# Minibinder against a phasin domain-containing protein

The target is the phasin domain-containing protein from Bacteroidota, or possibly one domain of it.

Target sequence: MQEAMDTFETAWTATGADIAAWGNAMDTSFMAMQEQMDAALPLEGGAAHAATIDSLHSICISIGERMKMIRSSYDRTSTGFQQDDQAYQNWKEMLMKGDISETEAQPALNDFNVKMKSYRDNMNGWMTLTRQLQERCEVTCRQIELLSRS

Starting design, a 91-residue minibinder: SESRRFLQSLIDFLRAHSEEDEEDAEAYYFVVFAYLMLLDVNDDDAGAALFKAHREWEKTGDLEKLREDLREVLRKYGGDGEVLDAVRRFL

Computed backbone of the complex, before any changes:
Amino acid sequence: MQEAMDTFETAWTATGADIAAWGNAMDTSFMAMQEQMDAALPLEGGAAHAATIDSLHSICISIGERMKMIRSSYDRTSTGFQQDDQAYQNWKEMLMKGDISETEAQPALNDFNVKMKSYRDNMNGWMTLTRQLQERCEVTCRQIELLSRS
Amino acid sequence: SESRRFLQSLIDFLRAHSEEDEEDAEAYYFVVFAYLMLLDVNDDDAGAALFKAHREWEKTGDLEKLREDLREVLRKYGGDGEVLDAVRRFL
Repeated sequence: MQEAMDTFETAWTATGADIAAWGNAMDTSFMAMQEQMDAALPLEGGAAHAATIDSLHSICISIGERMKMIRSSYDRTSTGFQQDDQAYQNWKEMLMKGDISETEAQPALNDFNVKMKSYRDNMNGWMTLTRQLQERCEVTCRQIELLSRS
Repeated sequence: SESRRFLQSLIDFLRAHSEEDEEDAEAYYFVVFAYLMLLDVNDDDAGAALFKAHREWEKTGDLEKLREDLREVLRKYGGDGEVLDAVRRFL
């Protein structure tokens, strides 16, 4: 039990740190994307490209809304992890006091391990979608710049 | 696949951490959003319909209307992608 607890605690602590790092990486990515869109949105083309540039501006606005969605999803994930960490700390205290038997403790630890894997899958999925969105932002902003110079 | 694991983990997380109508509304919205992003749906109409449904929810608080709107988004733009049935059952 103690060895399993030490192994879990190390991985659980790393998961919490990785969620915070994900938030920081997301902030950096969204700042860069916002700077690109802020530079592109004032640009206009002549009559030949005006409608196309308007469409690309609409895509930038949609990207901004998607950034807000991913941010909200991060906030909910971070809050959920804080709640589950509190539950883990409370459970660990009860175990150390002898208020929980080892027979009861193993299923609970297994459940925390399942939660940990779920947090990692969730985080990795949102990170992948953020990279996808960032790539789309770069392409869109570059296209606006090219057409505005034509 | 990673997409299936992500969506299932997201659904499971949101079910476990959804205690109020506002949290239910955001959960439905996040799952549909994530699903469409994984399908690489770049259709402005799909995005517009999704964001309109969310804005209407923010104004009215009508949870059943939000669910109906999101089911319609899935019907129009959701194709037959991986885990679609799980997303539909979640709504």

The structures here are computed, and so is every call on whether a swap strengthens, weakens or preserves binding; nothing has been measured.

## Helix 1 beside Ser118

Step 1 swaps Ser9 to Asn on the binder's helix 1 and Arg89 to Ala on helix 5. The result is predicted to bind far worse, so the starting design stays the parent. In the parent, Ser9 lies against the target's Ser118, and its backbone hydrogen-bonds there. Asn9 still reaches that residue, now through side-chain hydrogen bonds, and also touches the target's Asp121. Arg89 has no steady contact before or after. On paper little is lost, so the contacts don't explain the size of the drop; Asn's extra bulk may disturb a close fit.

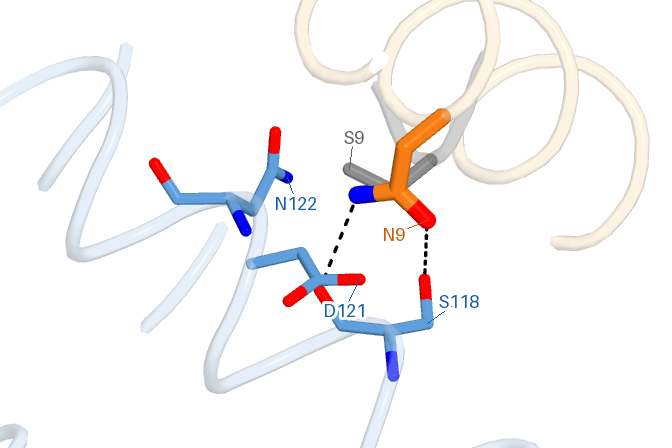
Close-up of Ser9 to Asn, with the old side chain in gray, the new one in orange and the target's Ser118, Asp121 and Asn122 in blue. Each close-up shows one of several predicted models, with close polar atoms joined by dashes; the text counts only contacts that most of the models share.

## Helix 2 opposite Arg76

Step 2 swaps Glu23 to Leu and Ala27 to Tyr, both on the binder's helix 2. This variant is predicted to bind far worse than the parent, which stands. Glu23 rests against the target's Arg76 and hydrogen-bonds to it through its backbone; Leu23 has no steady contact. Tyr27 does hydrogen-bond to Arg76, which Ala27 only grazes, and the binder's Asp24 gains a salt bridge to the same arginine. Elsewhere, binder residues Ser9, Leu14 and Asn42 lose contacts with the target's Ser118, Arg76 and Arg136. A likely reason is size: Tyr is much larger than Ala and may push its neighbors out of place.

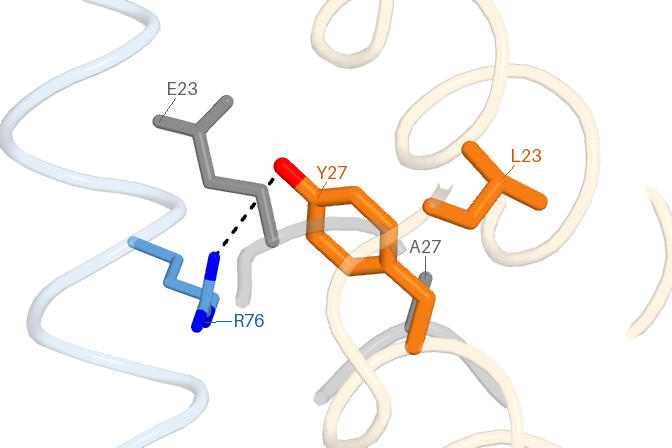
Close-up of Ala27 to Tyr and Glu23 to Leu beside the target's Arg76.

## The Trp126 patch

Step 3 swaps Phe6 to Glu on helix 1, with Phe30 to Met and Ala34 to Leu on helix 2. It is predicted to bind far worse, and the parent is kept. In the parent, Phe6 covers the target's Asn122, Gly125, Trp126 and Leu129, Phe30 sits over Met69, Ser72, Ser73 and Arg76, and Ala34 touches Trp126. The variant has no trustworthy predicted arrangement, so its new contacts can't be read. Placing a charged Glu against a largely greasy patch is a plausible problem, but the three swaps can't be separated.

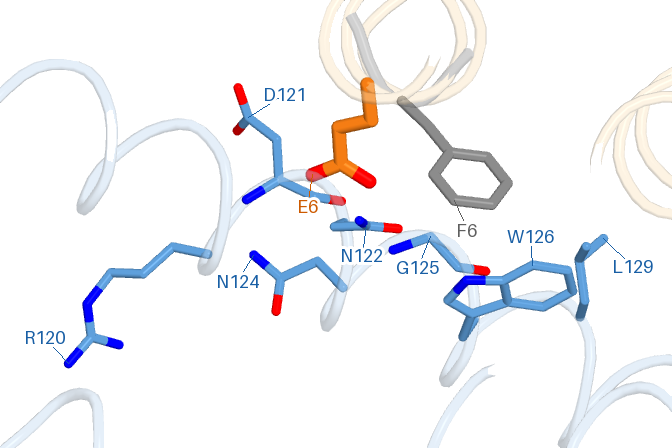
Close-up of Phe6 to Glu, laid onto the earlier design's pose, near the target's Asn122, Gly125, Trp126 and Leu129.

Step 4 swaps Phe30 to Asn and Met37 to Thr, both on helix 2. The pair is predicted to bind far worse, leaving the parent in place. Asn30 makes only marginal contact with the target's Met69, Ser73, Arg76 and Trp126. Met37 spans Arg66, Leu129 and Leu133, while Thr37 keeps only Leu129. The binder's Phe13 and Ala34 also lose their contacts with Gly80 and Trp126. Both new side chains are smaller and more polar, which probably costs greasy contact, though either swap could dominate.

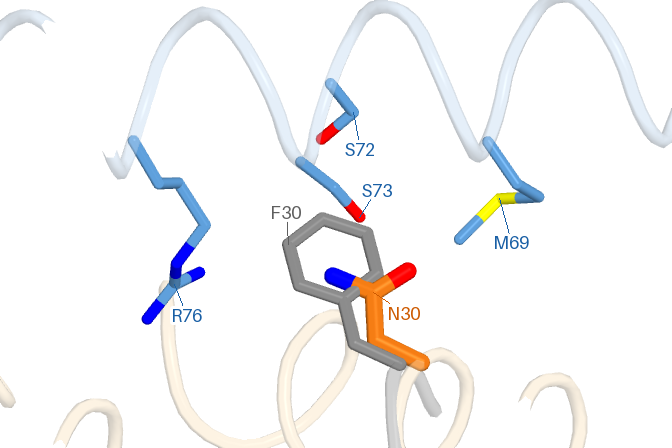
Close-up of Phe30 to Asn near the target's Met69, Ser72, Ser73 and Arg76.

Step 5 returns to Phe6, now swapped to Ala, together with Ala34 to Leu. Once more the prediction is far worse binding, and the parent is unchanged. No reliable arrangement emerges for this variant either. Ala is uncharged, so charge alone can't account for both results at Phe6. What Glu and Ala share is the loss of the aromatic ring, but Ala34 to Leu is also present both times and could contribute.

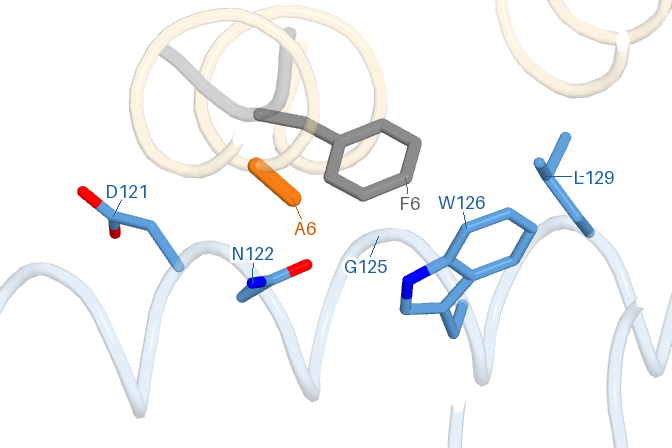
Close-up of Phe6 to Ala, laid onto the earlier design's pose, near the target's Asn122, Gly125, Trp126 and Leu129.

## Beside Arg66 and Arg76

Step 6 swaps Leu14 to Phe on helix 1 and Gly47 to Phe on helix 3. This design is predicted to bind better and becomes the parent. Phe14 stays against the target's Arg76, as Leu14 did. Phe47 lies along Arg66, which Gly47 hardly meets, and the binder's Asp44 gains a salt bridge to that arginine. Ser9 loses its backbone hydrogen bond to Ser118. Large aromatic side chains can lie well against the long arginines, a likely source of the gain, but the two swaps aren't tested apart.

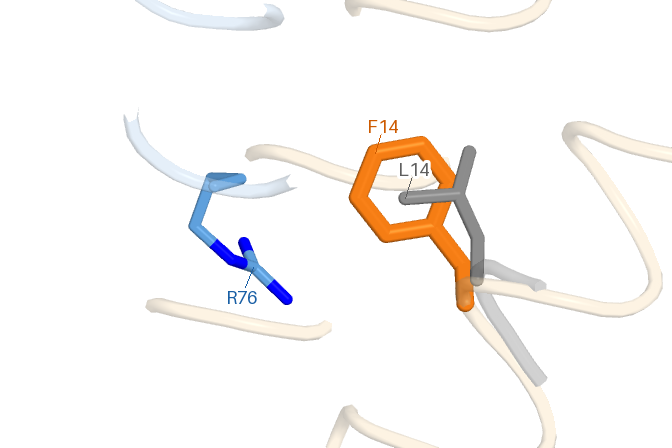
Close-up of Leu14 to Phe beside the target's Arg76.

Step 7 swaps His17 to Arg on helix 1, Glu26 to Arg on helix 2 and Asn42 to Asp in the loop that follows. The trio is predicted to bind worse, so the parent keeps its place. Two swaps look favorable: Arg17 turns a hydrogen bond with the target's Asp84 into a salt bridge, and Asp42 forms a salt bridge with Arg136. Glu26, however, has a salt bridge with Arg76, and Arg26 has no steady contact. Losing that pair, and putting positive charge near a positive residue, may outweigh the rest.

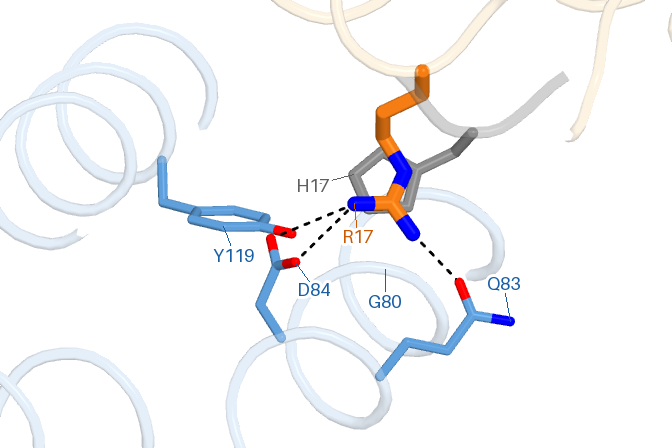
Close-up of His17 to Arg near the target's Gly80, Gln83, Asp84 and Tyr119.

## Phe6 and Phe33 around Trp126

Step 8 swaps Phe6 to Met and Phe33 to Ile, on helices 1 and 2. It is predicted to bind far worse; the parent holds. Met6 touches the target's Gly125 and Thr128 but loses Asn122, Trp126 and Leu129. Ile33 keeps Arg66 and Met69 but gives up Ile70 and Trp126. Around them, Ser9 loses its contacts with Ser118 and the Asn122 backbone, while Phe13 trades Arg76 for Ser118 and Asn122. Met is greasy and fairly large, so the missing aromatic ring may be what matters at position 6, with Ile33 as a possible partner in the loss.

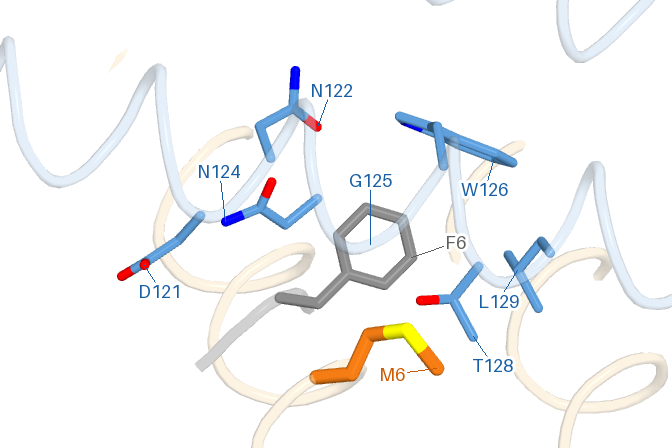
Close-up of Phe6 to Met near the target's Asn122, Gly125, Trp126, Thr128 and Leu129.

Step 9 swaps three residues of helix 2: Glu23 to Ser, Tyr29 to Met and Phe33 to Glu. The variant is predicted to bind about as well as the parent, which is retained. Position 23 has no steady contact either way, and Met29 holds the target's Met69 as Tyr29 does. Glu33 keeps Arg66 and Met69 but loses Ile70 and Trp126. The binder's Met37 picks up Ile70, which may partly compensate, while Asp44 loses its salt bridge to Arg66.

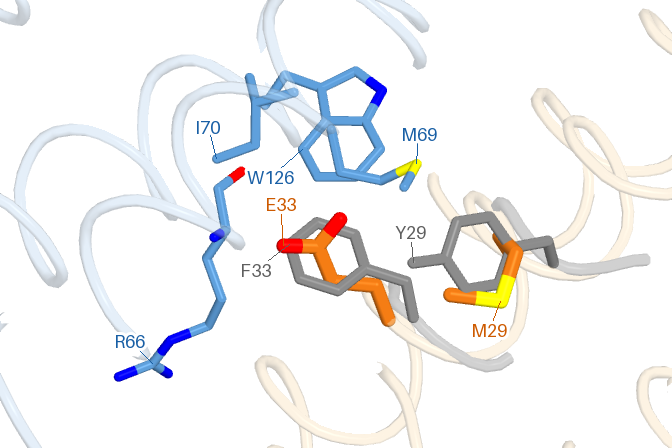
Close-up of Phe33 to Glu and Tyr29 to Met near the target's Arg66, Met69, Ile70 and Trp126.

Step 10 swaps Glu23 to Gln and Phe33 to Ala. Predicted binding is again level with the parent, which carries on. Gln23 has no steady contact, like Glu23. Ala33 keeps only the target's Met69, a sharp reduction from Phe33. Met37 again gains Ile70, and Ser9 gains Asp121. With both Glu and Ala tolerated, the large ring at position 33 seems to add little to predicted binding, despite its many contacts.

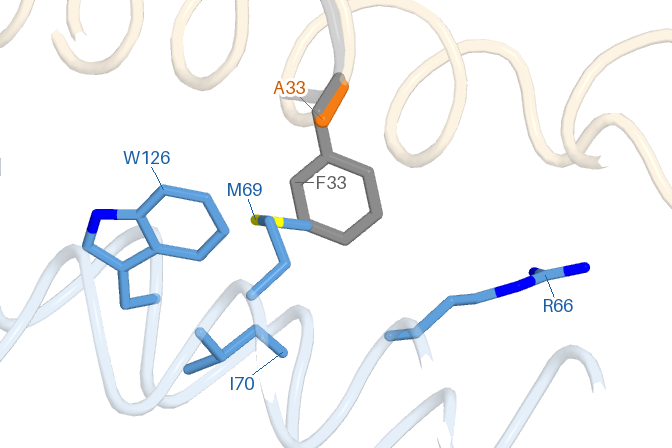
Close-up of Phe33 to Ala near the target's Arg66, Met69, Ile70 and Trp126.

Step 11 swaps Phe33 to Leu and Met37 to Thr. The prediction is far worse binding, and the parent remains. Leu33 retains the target's Arg66 and Met69, more than Ala33 does. Thr37 keeps Leu129 but loses Leu133, and Asp44 loses its salt bridge to Arg66. Since smaller side chains at position 33 are tolerated, suspicion falls on Met37, where Thr is shorter and more polar. The pairing leaves that unproven.

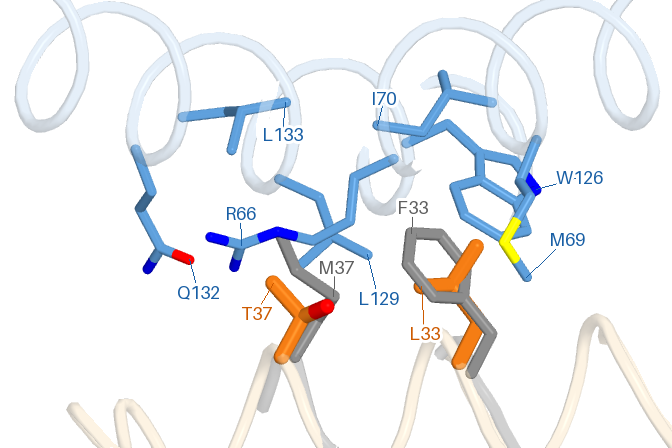
Close-up of Phe33 to Leu and Met37 to Thr near the target's Arg66, Met69, Ile70, Trp126, Leu129 and Leu133.

Step 12 swaps Arg5 to Glu, Phe6 to Ser and Leu10 to Trp, all on helix 1. This combination is predicted to bind far worse, and the parent survives. Arg5 has a salt bridge with the target's Asp121, although it also sits near the like-charged Lys117; Glu5 has no steady contact. Ser6 only grazes Gly125. Trp10 reaches Asn122, Gly125, Trp126 and Leu129, the same residues Phe6 covers, and its side chain hydrogen-bonds to the Asn122 backbone. Even so, it doesn't make up for the other losses, perhaps because a salt bridge and an aromatic contact go together.

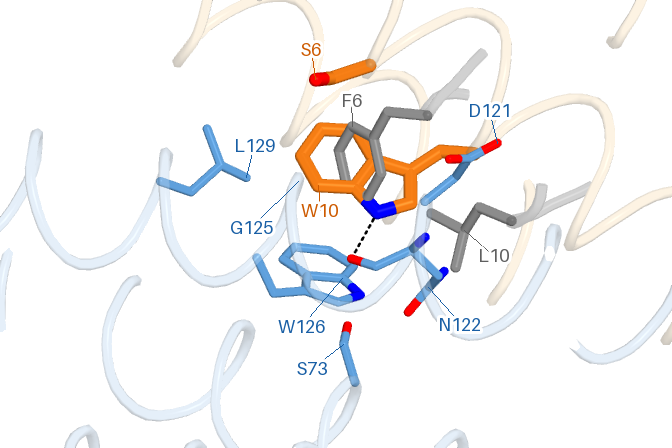
Close-up of Leu10 to Trp and Phe6 to Ser near the target's Asn122, Gly125, Trp126 and Leu129.

Step 13 moves to helix 2, swapping Phe30 to Leu and Phe33 to Arg. It is predicted to bind far worse than the parent, which stays. Leu30 keeps the target's Met69 but loses Ser72 and Ser73. Arg33 still touches Arg66 and Met69, but loses Ile70 and Trp126. Its positive charge now lies close to that of Arg66, a probable penalty that Glu33 and Ala33 avoid. Leu30 may also contribute.

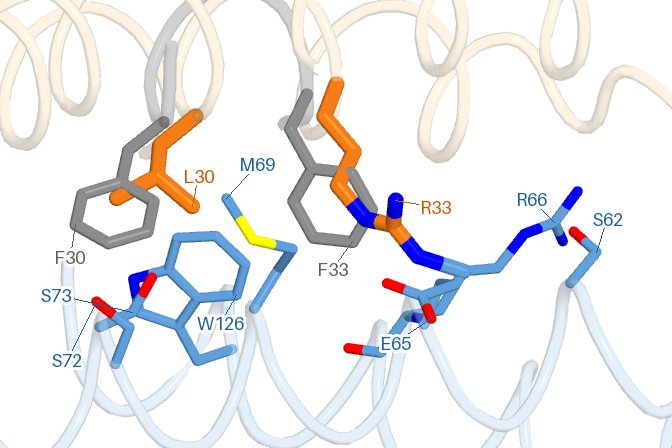
Close-up of Phe33 to Arg and Phe30 to Leu near the target's Arg66, Met69, Ser72, Ser73 and Trp126.

## Helix 3 over Met69 and the loop by Arg136

Step 14 swaps Phe30 to Ile on helix 2, Asn42 to Asp in the loop and Leu50 to Phe on helix 3. The design is predicted to bind better and takes over as the parent. Ile30 touches the target's Ser73 and Trp126, giving up Met69 and Ser72. Asp42 adds a salt bridge to Arg136, where Asn42 has only contact. Phe50 reaches Met69, whereas Leu50 has no steady contact. The binder's His54 also gains Met69, and Met37 regains Arg66. Opposite charge at Arg136 and new greasy contact at Met69 are plausible sources, but the gain belongs to the set.

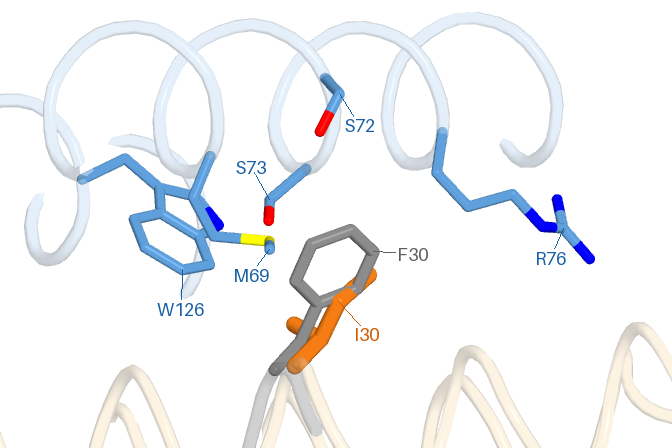
Close-up of Phe30 to Ile near the target's Met69, Ser72, Ser73, Arg76 and Trp126.

## Ser9 and the middle of helix 2

Step 15 swaps Ser9 to His on helix 1 and Phe33 to Val on helix 2. It is predicted to bind far worse, so the parent is not replaced. Ser9 sits against the target's Ser118 and Asn122, its side chain hydrogen-bonded to the Asn122 backbone. His9 merely skims Ser118, Asp121 and Asn122, and nearby Arg5 loses its salt bridge to Asp121. Val33 keeps only Met69, as the tolerated Ala33 does. The bulkier His is therefore the likelier culprit, though not an isolated one.

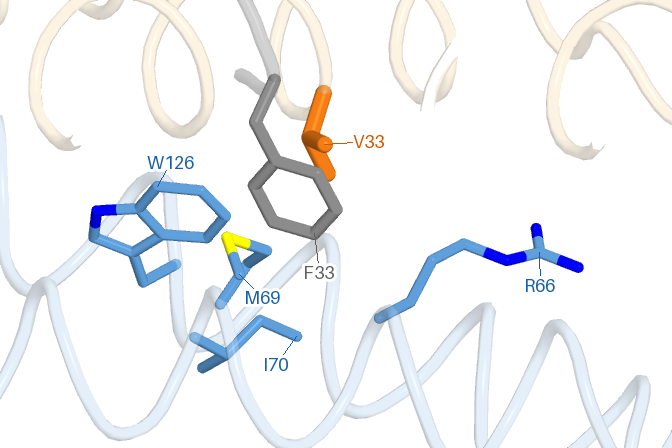
Close-up of Phe33 to Val near the target's Arg66, Met69, Ile70 and Trp126.

Step 16 swaps Glu26 to Phe, Phe33 to Met and Met37 to Val, all on helix 2. The prediction is worse binding, and the parent is kept. Phe26 touches the target's Ser72, Ser73 and Arg76 but can't replace Glu26's salt bridge to Arg76. Met33 loses only Ile70. Val37 keeps Leu129 and loses Arg66, to which Asp44 also loses its salt bridge. The missing charge pair at Arg76 is a reasonable suspect, with the shorter Val37 another.

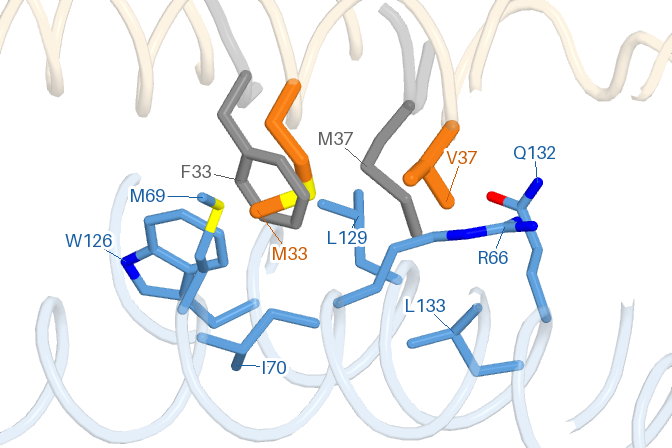
Close-up of Phe33 to Met and Met37 to Val near the target's Arg66, Met69, Ile70, Trp126, Leu129 and Leu133.

## The final design

The best design is the one from step 14, carrying Phe14, Ile30, Asp42, Phe47 and Phe50. It is predicted to bind far better than the starting design.

Final sequence: SESRRFLQSLIDFFRAHSEEDEEDAEAYYIVVFAYLMLLDVDDDDAFAAFFKAHREWEKTGDLEKLREDLREVLRKYGGDGEVLDAVRRFL

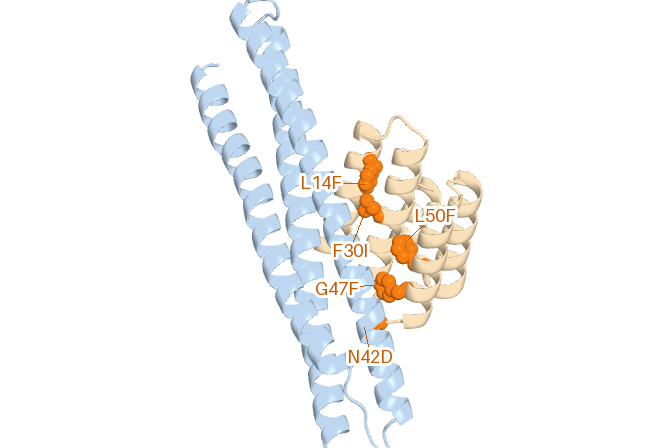
The whole final complex, with the target in pale blue, the binder in pale orange and the side chains that differ from the start as orange spheres.

## What this target wants from a binder

On helix 1, the predictions favor an aromatic Phe6 over the target's Asn122, Gly125, Trp126 and Leu129. Glu, Ala, Met and Ser all accompany large predicted losses there, though always with other swaps. They also favor a small Ser9 beside Ser118 and Asn122, since both Asn and His come with large losses. Arg5 suits Asp121; its one reversal to Glu is confounded by the loss of Phe6.

On helix 2, position 30 looks best greasy: Phe and Ile both appear in parents, while polar Asn comes with a large loss. The losses with Met and Leu there are confounded. Position 33 is forgiving, accepting Glu or Ala, but Arg beside Arg66 is best avoided. Met37 is worth keeping against Leu129, because Thr and Val appear only in weaker predictions.

The target's arginines call for negative charge or broad aromatic surface. Glu26 pairs with Arg76, and both Arg and Phe in its place accompany predicted losses. Asp42 pairs with Arg136; it appears in one losing set and one winning set, so it is probably helpful rather than decisive. Phe14 and Phe47 lie against Arg76 and Arg66, and Phe50 adds cover over Met69. These three arrive in improved sets, so their separate shares remain unknown.